# Fitting a helical minibinder to dihydrodipicolinate reductase

A phenylalanine on one strand of the target, dihydrodipicolinate reductase from Paracoccaceae, meets both the first and second helices of a 75-residue minibinder.

The target sequence is MRHRLSLALIAVAAPLWAEEPAPLAPPMTPMTGAAFEAYVTGKTLTYASGGVIYGTEQYKPQRKVVWAFTEDECREGYWYEQGPQICFVYEDPNDPQCWLFFMGVAGMKAEFMGDGGSGADLSEVAQSAGPMACMGPQVGV

The binder starts as DEERKIRAFKEAFRGATMREKRVFAFFLGEKAREFRERNGEDAVFTKEDQLEVYREFREKYPEFPAFREALKEFQ

The two are predicted to dock like this:
């Protein structure tokens, strides 16, 4: 009885403005590193946040990547596992970007686990099998 | 004038660090989500709305060097 009252109090705290509580989201389990690797390798994936394009990642063999916020600013990097997290390094190995990845109905979703990433959910919105345009020497013209 | 301010911010973004770019990209996504919650899924995100996001970004993250010059024009 006491545990049920505590759970009810926790559930009620969220909808202070609503006369009906919002439905709880289904539970999700993060992808393993093996499942993530199998899904992404050989693909170029586009992600959005809040319905706005966030960026594009090419996933190469051996956990190598190429990231672009814009087509002419490609950055090479790599990823590794840290517990359930998938961590990416582009600039400084001491400043990785770590995520939890989840397989959704229409592609992957990601939650940022680092500092300063408040409200940071990504959704996969496009994929291709081809490399990004800036794979070779990076200077466009 | 609005277009000029937007262009200035986009040029600053190109020169920003990966951390600065990520923080702004998340902020923009958050504000876009909030905009649709207030105004509906079919609401149009205008240049004026975009400039308001930049003003809010300046207030929340005044310390980012890459954006400091571009954001002075939003005073």
């Amino acid at each position: 009885m006491r545990h049920r009252l505590s759970l009810a109090l926790i559930a009620v705290a969220a909808p202070l403005w609503a006369e009906e509580p919002a439905p709880l989201a289904p539970p999700m389990t993060p992808m393993t590193g093996a499942a993530f690797e199998a899904y992404v390798t050989g693909k170029t994936l586009t992600y959005a946040s809040g319905g706005v394009i966030y960026g594009t990642e090419q996933y190469k063999p051996q956990r190598k990547v190429v990231w672009a916020f814009t087509e002419d600013e490609c950055r090479e990097g790599y990823w590794y596992e840290q517990g359930p997290q998938i961590c990416f390094v582009y600039e400084d190995p001491n400043d990785p970007q770590c995520w939890l990845f989840f397989m959704g109905v229409a592609g992957m979703k990601a939650e940022f686990m680092g500092d300063g990433g408040s409200g940071a959910d990504l959704s996969e919105v496009a994929q291709s099998a081809g490399p990004m345009a800036c794979m070779g020497p990076q200077v466009g013209v | 004038d609005e277009e000029r301010k937007i262009r200035a911010f986009k040029e600053a973004f190109r020169g920003a660090t990966m951390r600065e770019k990520r923080v702004f990209a998340f902020f923009l996504g958050e504000k876009a989500r909030e905009f649709r919650e207030r105004n509906g899924e079919d609401a149009v995100f205008t240049k004026e709305d975009q400039l308001e996001v930049y003003r809010e970004f300046r207030e929340k993250y005044p310390e980012f060097p890459a954006f400091r010059e571009a954001l002075k024009e939003f005073q």

All structures and outcomes here come from computation rather than measurement. Each candidate makes one edit to the current lead, initially the starting design.

## Helix 2 and the target's strands

Does F26L leave the target bound more firmly? No, about as firmly in the prediction, so the current lead stays. Binder Phe26 rests against target Tyr54, Trp99, Phe112 and Ala120. Leucine keeps only Tyr54 and Ala120 in a shifted pose, so a smaller hydrophobic group may suffice here.

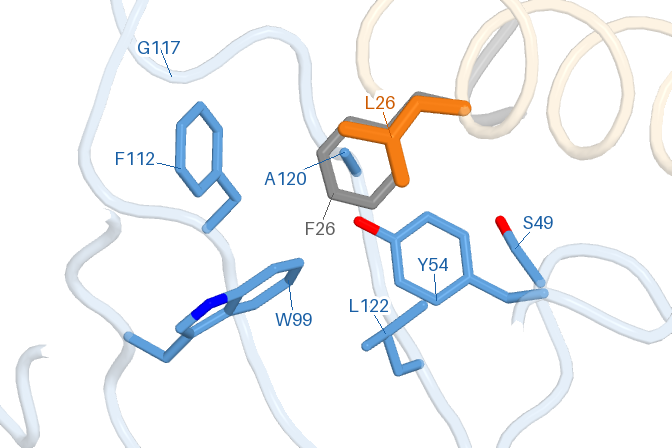
F26L is shown near target Tyr54, Trp99, Phe112 and Ala120, with the old side chain gray, the new one orange and target residues blue. These views use one predicted model apiece and draw its polar contacts as dashes; the text goes by what most predictions agree on, which may be fewer bonds.

True or false: with R22D, the binder holds the target less well? True, predicted binding is far weaker. Binder Arg22 lies against target Gln97 and Phe112, while the aspartate candidate cannot be placed reliably. A short acid probably cannot replace arginine's long reach.

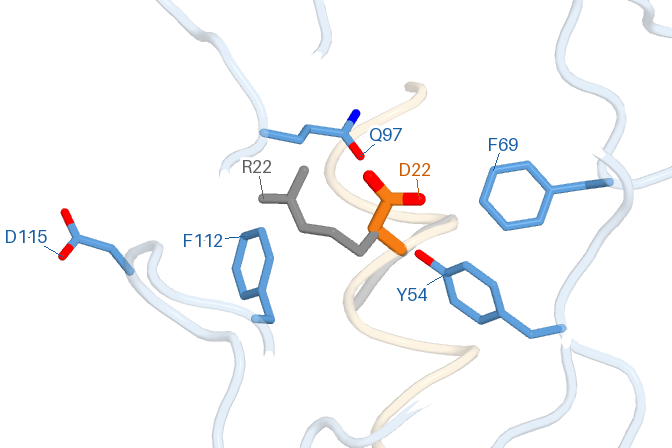
R22D is laid onto the earlier pose beside target Gln97 and Phe112.

Does R22L reduce affinity? Yes, predicted affinity falls sharply, and Arg22 stays. Again no dependable binding arrangement emerges. Hydrophobicity alone appears insufficient beside target Gln97 and Phe112, where arginine offers both length and a polar tip.

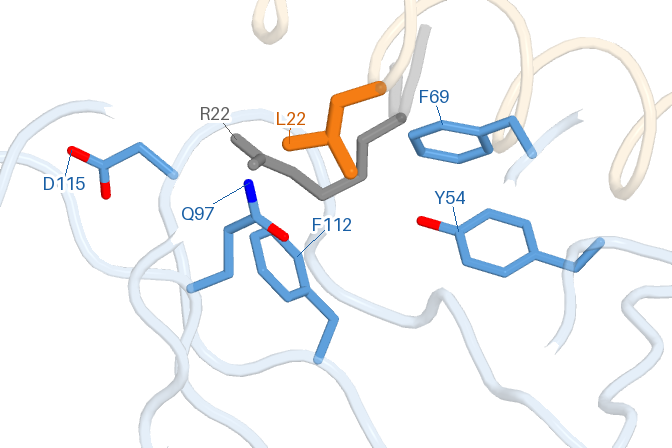
R22L is shown with target Gln97 and Phe112.

## The loops and the neighboring strand

Would you expect R14N to tighten binding? Modelled binding is about the same, and the edit is set aside. On helix 1, binder Arg14 only grazes target Asp72 and Glu73, and asparagine grazes Glu73, so there seems little to lose.

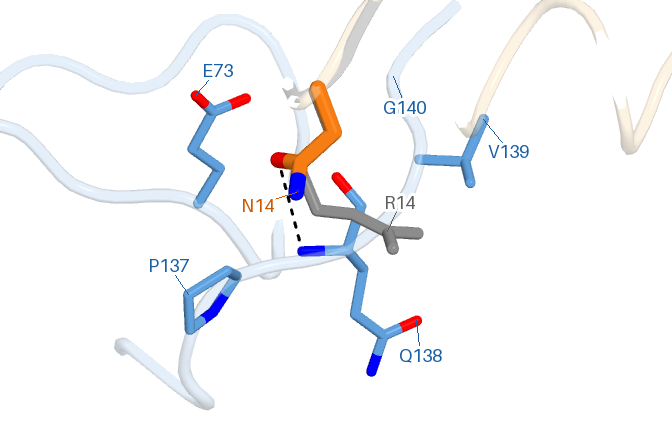
R14N appears near target Glu73 and Val139, with the old binder laid onto the new pose.

True or false: R33Y weakens the binder's hold? False, it is predicted to bind about as well, and the current lead stands. Binder Arg33, on helix 2, rests on target loop residue Gly50. Tyrosine hardly reaches it as the pose moves, and its ring finds no new partner.

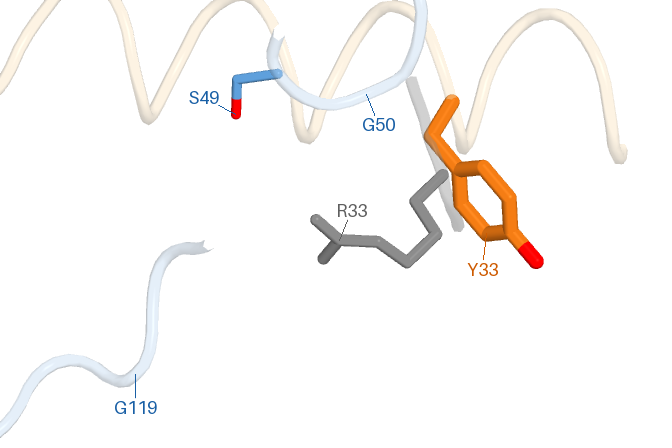
R33Y is shown beside target Ser49 and Gly50.

Does R14H reduce affinity? No, computed affinity seems steady, and Arg14 remains. Where binder Arg14 brushed the acidic loop, histidine packs against target Glu73 and hydrogen bonds to it in an altered pose. Such a bond may simply replace one with water.

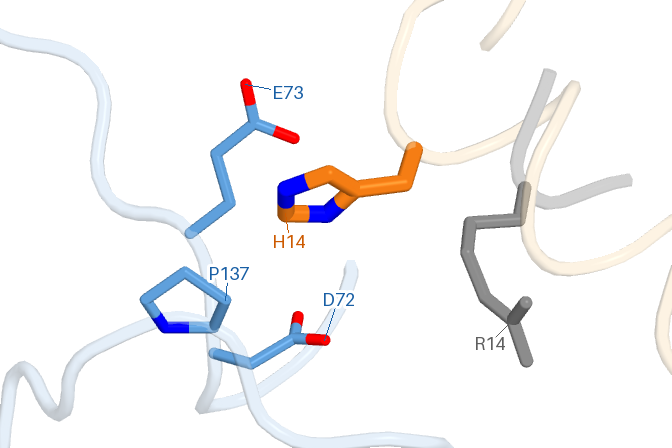
R14H is shown with target Asp72 and Glu73.

Do you think L28Y leaves the target bound more firmly? Yes, predicted binding improves, and this candidate becomes the current lead. On helix 2, both binder Leu28 and its replacement lie against target Val52. The broad ring might cover valine better, but the unchanged partner leaves the gain unexplained.

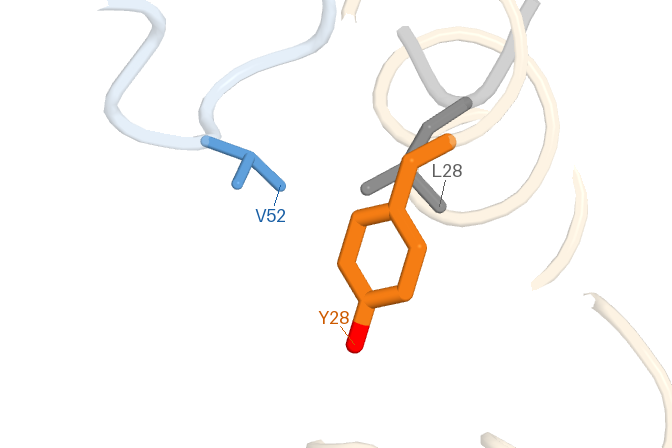
L28Y is shown against target Val52.

True or false: with R33N, the binder falls behind the current lead? True, it is expected to bind less well, so Arg33 stays. Packing on target Gly50 fades to a glancing touch. Tyrosine loosened that contact without penalty, so this alone does not explain the decline.

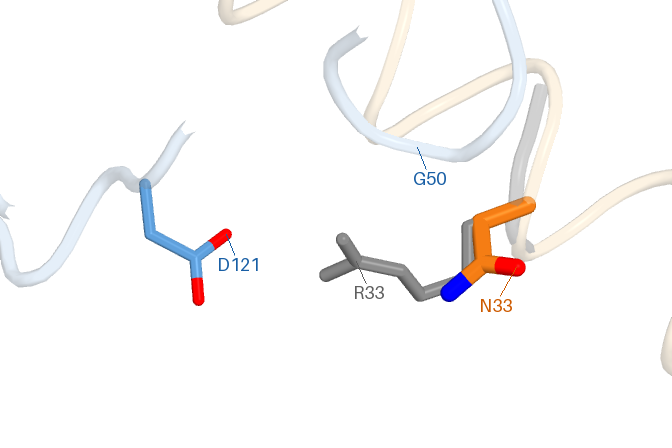
R33N is shown near target Gly50 and Asp121.

## The middle of helix 2

Does A25L reduce affinity? No, predicted affinity increases, and Leu25 joins Tyr28 in the current lead. Binder Ala25 reaches only target Tyr54, whereas leucine also meets Phe69 and Thr70. The pose adjusts and binder Arg14 loses a salt bridge to target Asp72, but filling the space between aromatic rings plausibly outweighs that.

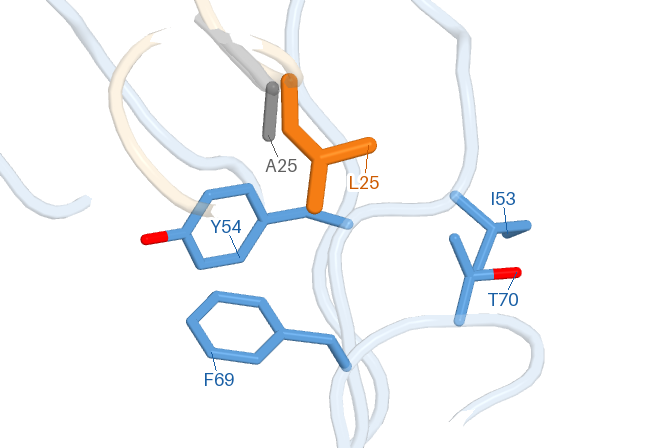
A25L is shown among target Tyr54, Phe69 and Thr70.

Might L25F bind the target more firmly? No, less firmly in the prediction, so leucine stays. Like binder Leu25, phenylalanine contacts target Tyr54, Phe69 and Thr70, but the pose changes. Its larger, rigid ring may nudge the helix out of place.

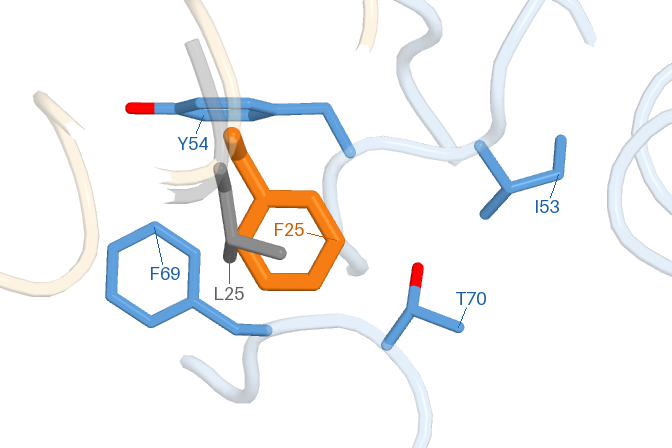
L25F is shown with target Tyr54, Phe69 and Thr70.

## The rim and the binder's body

True or false: R33E costs binding strength? False, modelled binding holds level, and the current lead is unchanged. By now binder Arg33 only skims target Gly50, as does glutamate, which may explain why reversing the charge matters so little.

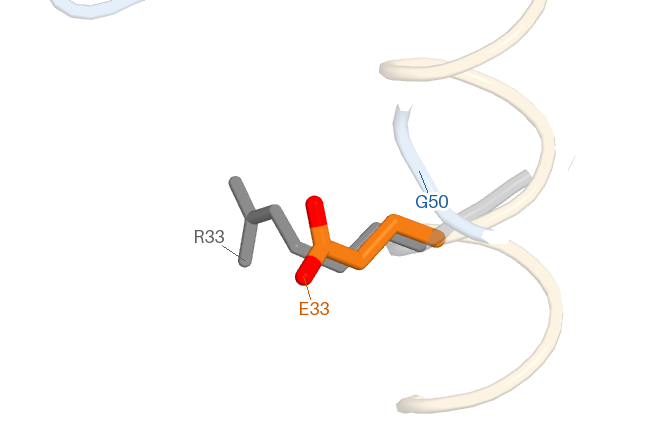
R33E is shown beside target Gly50.

Does I6A reduce affinity? Yes, computed affinity decreases, and the edit is dropped. Neither binder Ile6 nor alanine makes lasting contact with the target, yet the pose moves and binder Phe26 picks up target Ser49. Isoleucine may support the interface indirectly by bracing helix 1 within the binder's fold.

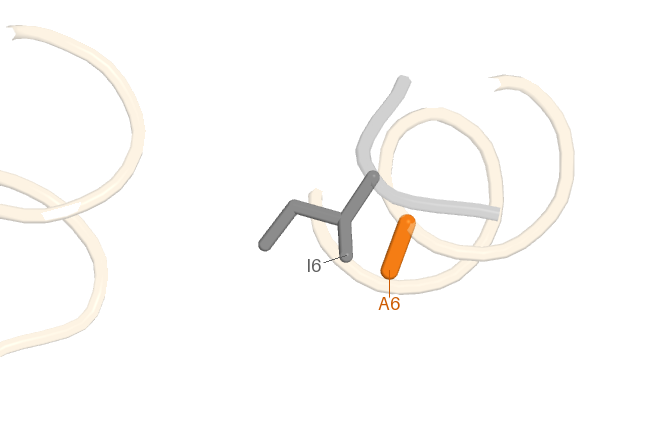
I6A is shown with no target residue close enough to draw.

Would R19K give a firmer hold? No, the predicted hold is much the same, so Arg19 remains. Neither arginine nor lysine at this helix 2 position engages the target consistently, and the binder keeps its positive charge.

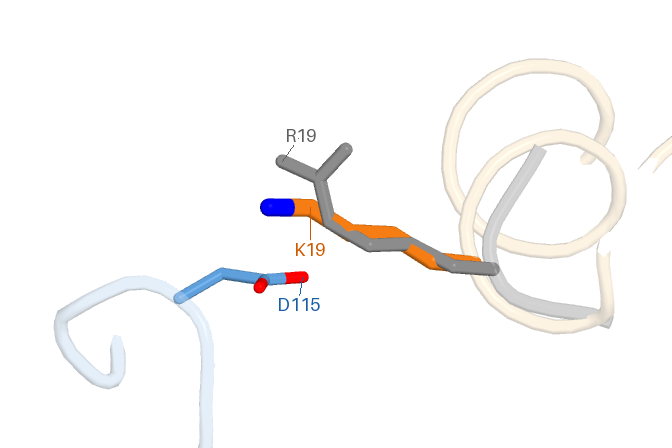
R19K is shown near target Asp115.

## Along the contact face of helix 2

True or false: with R22V, the binder no longer matches the current lead? True, it is predicted to bind less well. Binder Arg22 now lies against target Tyr54 and Phe112 and hydrogen bonds to Gln97. Valine trades all this for contact with Phe69, presumably lacking the reach and polar tip, and arginine stays.

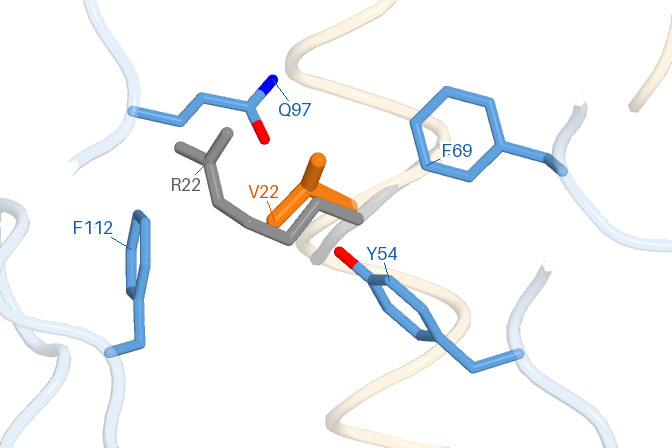
R22V is shown among target Tyr54, Phe69, Gln97 and Phe112.

Does L25I reduce affinity? Yes, predicted affinity drops steeply, and the edit is discarded. Isoleucine keeps binder Leu25's contacts with target Tyr54 and Phe69 but loses Thr70, while binder Phe26 gains target Ser49. The isomers are equal in size, so branching next to the backbone probably fits poorly here.

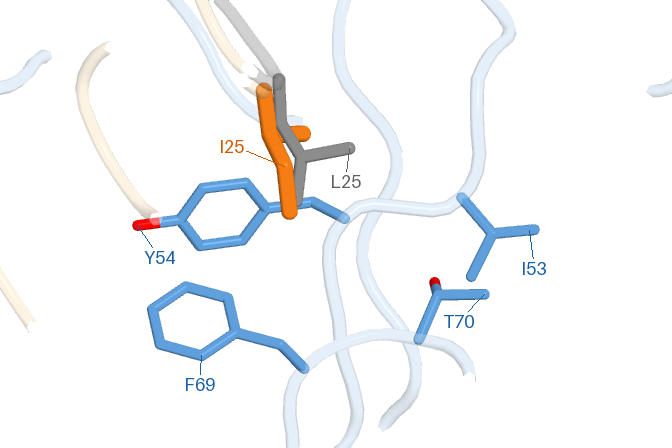
L25I is shown with target Tyr54, Phe69 and Thr70.

Do you expect F26H to strengthen binding? Modelled binding weakens, so Phe26 stays. Histidine retains target Tyr54 and Ala120 but gives up Trp99, Phe112 and Leu122, and binder Arg22 slips off Tyr54 as the pose changes. Leucine kept the same partners without penalty in the starting design, so histidine's polarity is a likelier problem than its size.

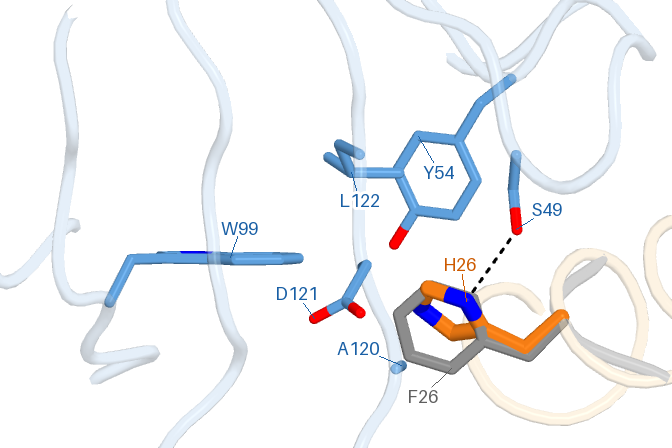
F26H appears near target Tyr54, Trp99, Ala120 and Leu122, with the old binder laid onto the new pose.

True or false: L25Y loosens the binder's grip? True, predicted binding is weaker, and leucine stays. Tyrosine keeps target Tyr54, Phe69 and Thr70, adds Val52 and hydrogen bonds to the Thr70 backbone. As with phenylalanine, accommodating a ring may cost more than its contacts return.

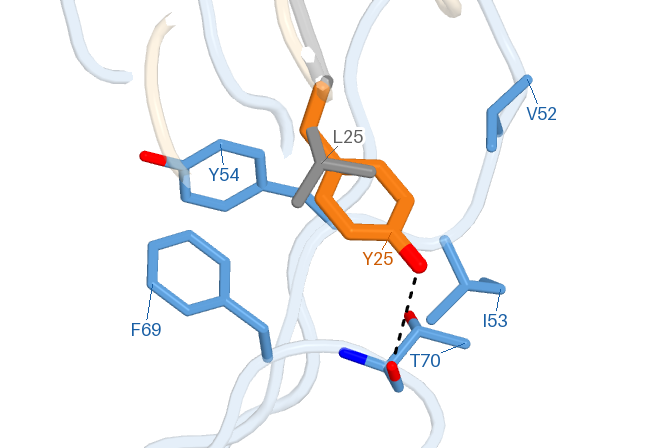
L25Y is shown among target Val52, Tyr54, Phe69 and Thr70.

Does Y28E reduce affinity? No, computed affinity seems steady, and the current lead keeps Tyr28. Glutamate still lies against target Val52, and in the shifted pose binder Arg33 settles on target Gly50 and forms a salt bridge with Asp121. These gains may offset losing the ring.

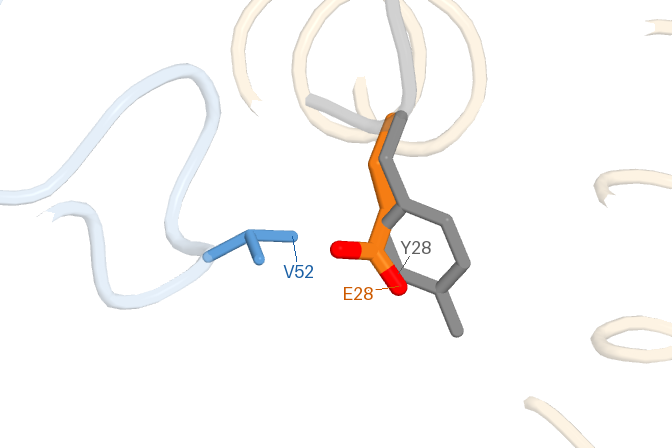
Y28E is shown against target Val52.

Could M18S leave the target bound more firmly? No, far less firmly in the prediction, so methionine stays. Binder Met18 nestles among target Phe69, Arg75, Tyr90 and Glu91. Serine instead hydrogen bonds to Arg75 and Glu91 in a changed pose, apparently a poor exchange for long, flexible, nonpolar packing.

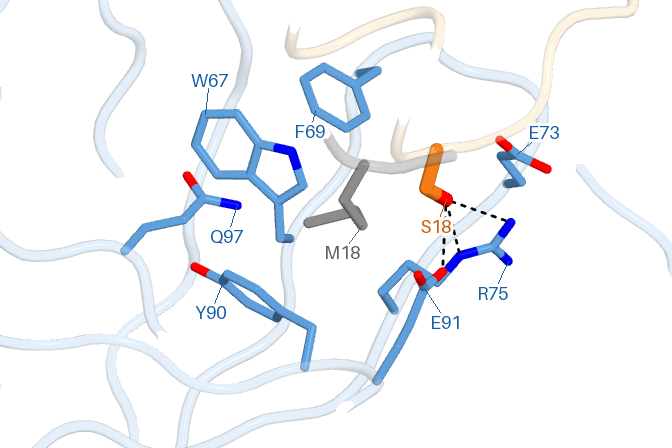
M18S is shown with target Phe69, Arg75, Tyr90 and Glu91.

## The whole interface

The best design overall carries L28Y and A25L and is predicted to bind far better than the start.

Its sequence is DEERKIRAFKEAFRGATMREKRVFLFFYGEKAREFRERNGEDAVFTKEDQLEVYREFREKYPEFPAFREALKEFQ

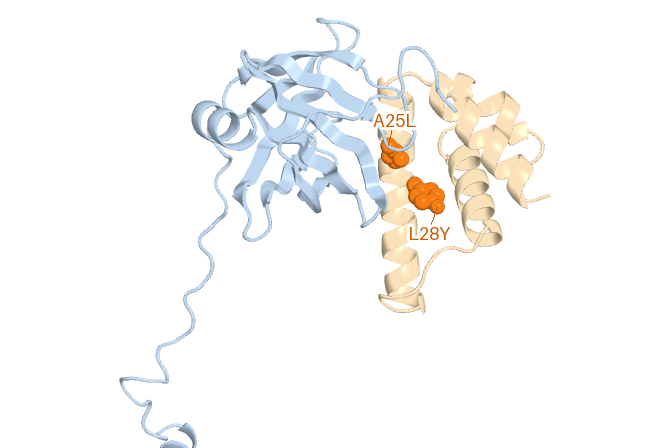
The final complex shows the target in pale blue and the binder in pale orange, with the L28Y and A25L side chains as orange spheres.

The predictions favor an interface carried by binder positions 18, 22, 25 and 26 on helix 2. They favor methionine at 18 against target Phe69 and Tyr90, and arginine at 22 reaching target Gln97 and Phe112. Leucine suits position 25, spanning target Tyr54, Phe69 and Thr70, while 26 prefers a hydrophobic side chain, with leucine matching phenylalanine in the starting design. Beside target Val52, tyrosine at 28 improves on leucine, though glutamate does about as well as tyrosine.

The same predictions argue against serine at binder position 18, shorter acidic or aliphatic residues at 22, isoleucine or aromatic rings at 25, histidine at 26, asparagine at 33 and trimming Ile6 to alanine. Positions 14 and 19 tolerate the edits tried. Overall, they favor side chains shaped to fit the target's aromatic surface over ones that merely add a hydrogen bond.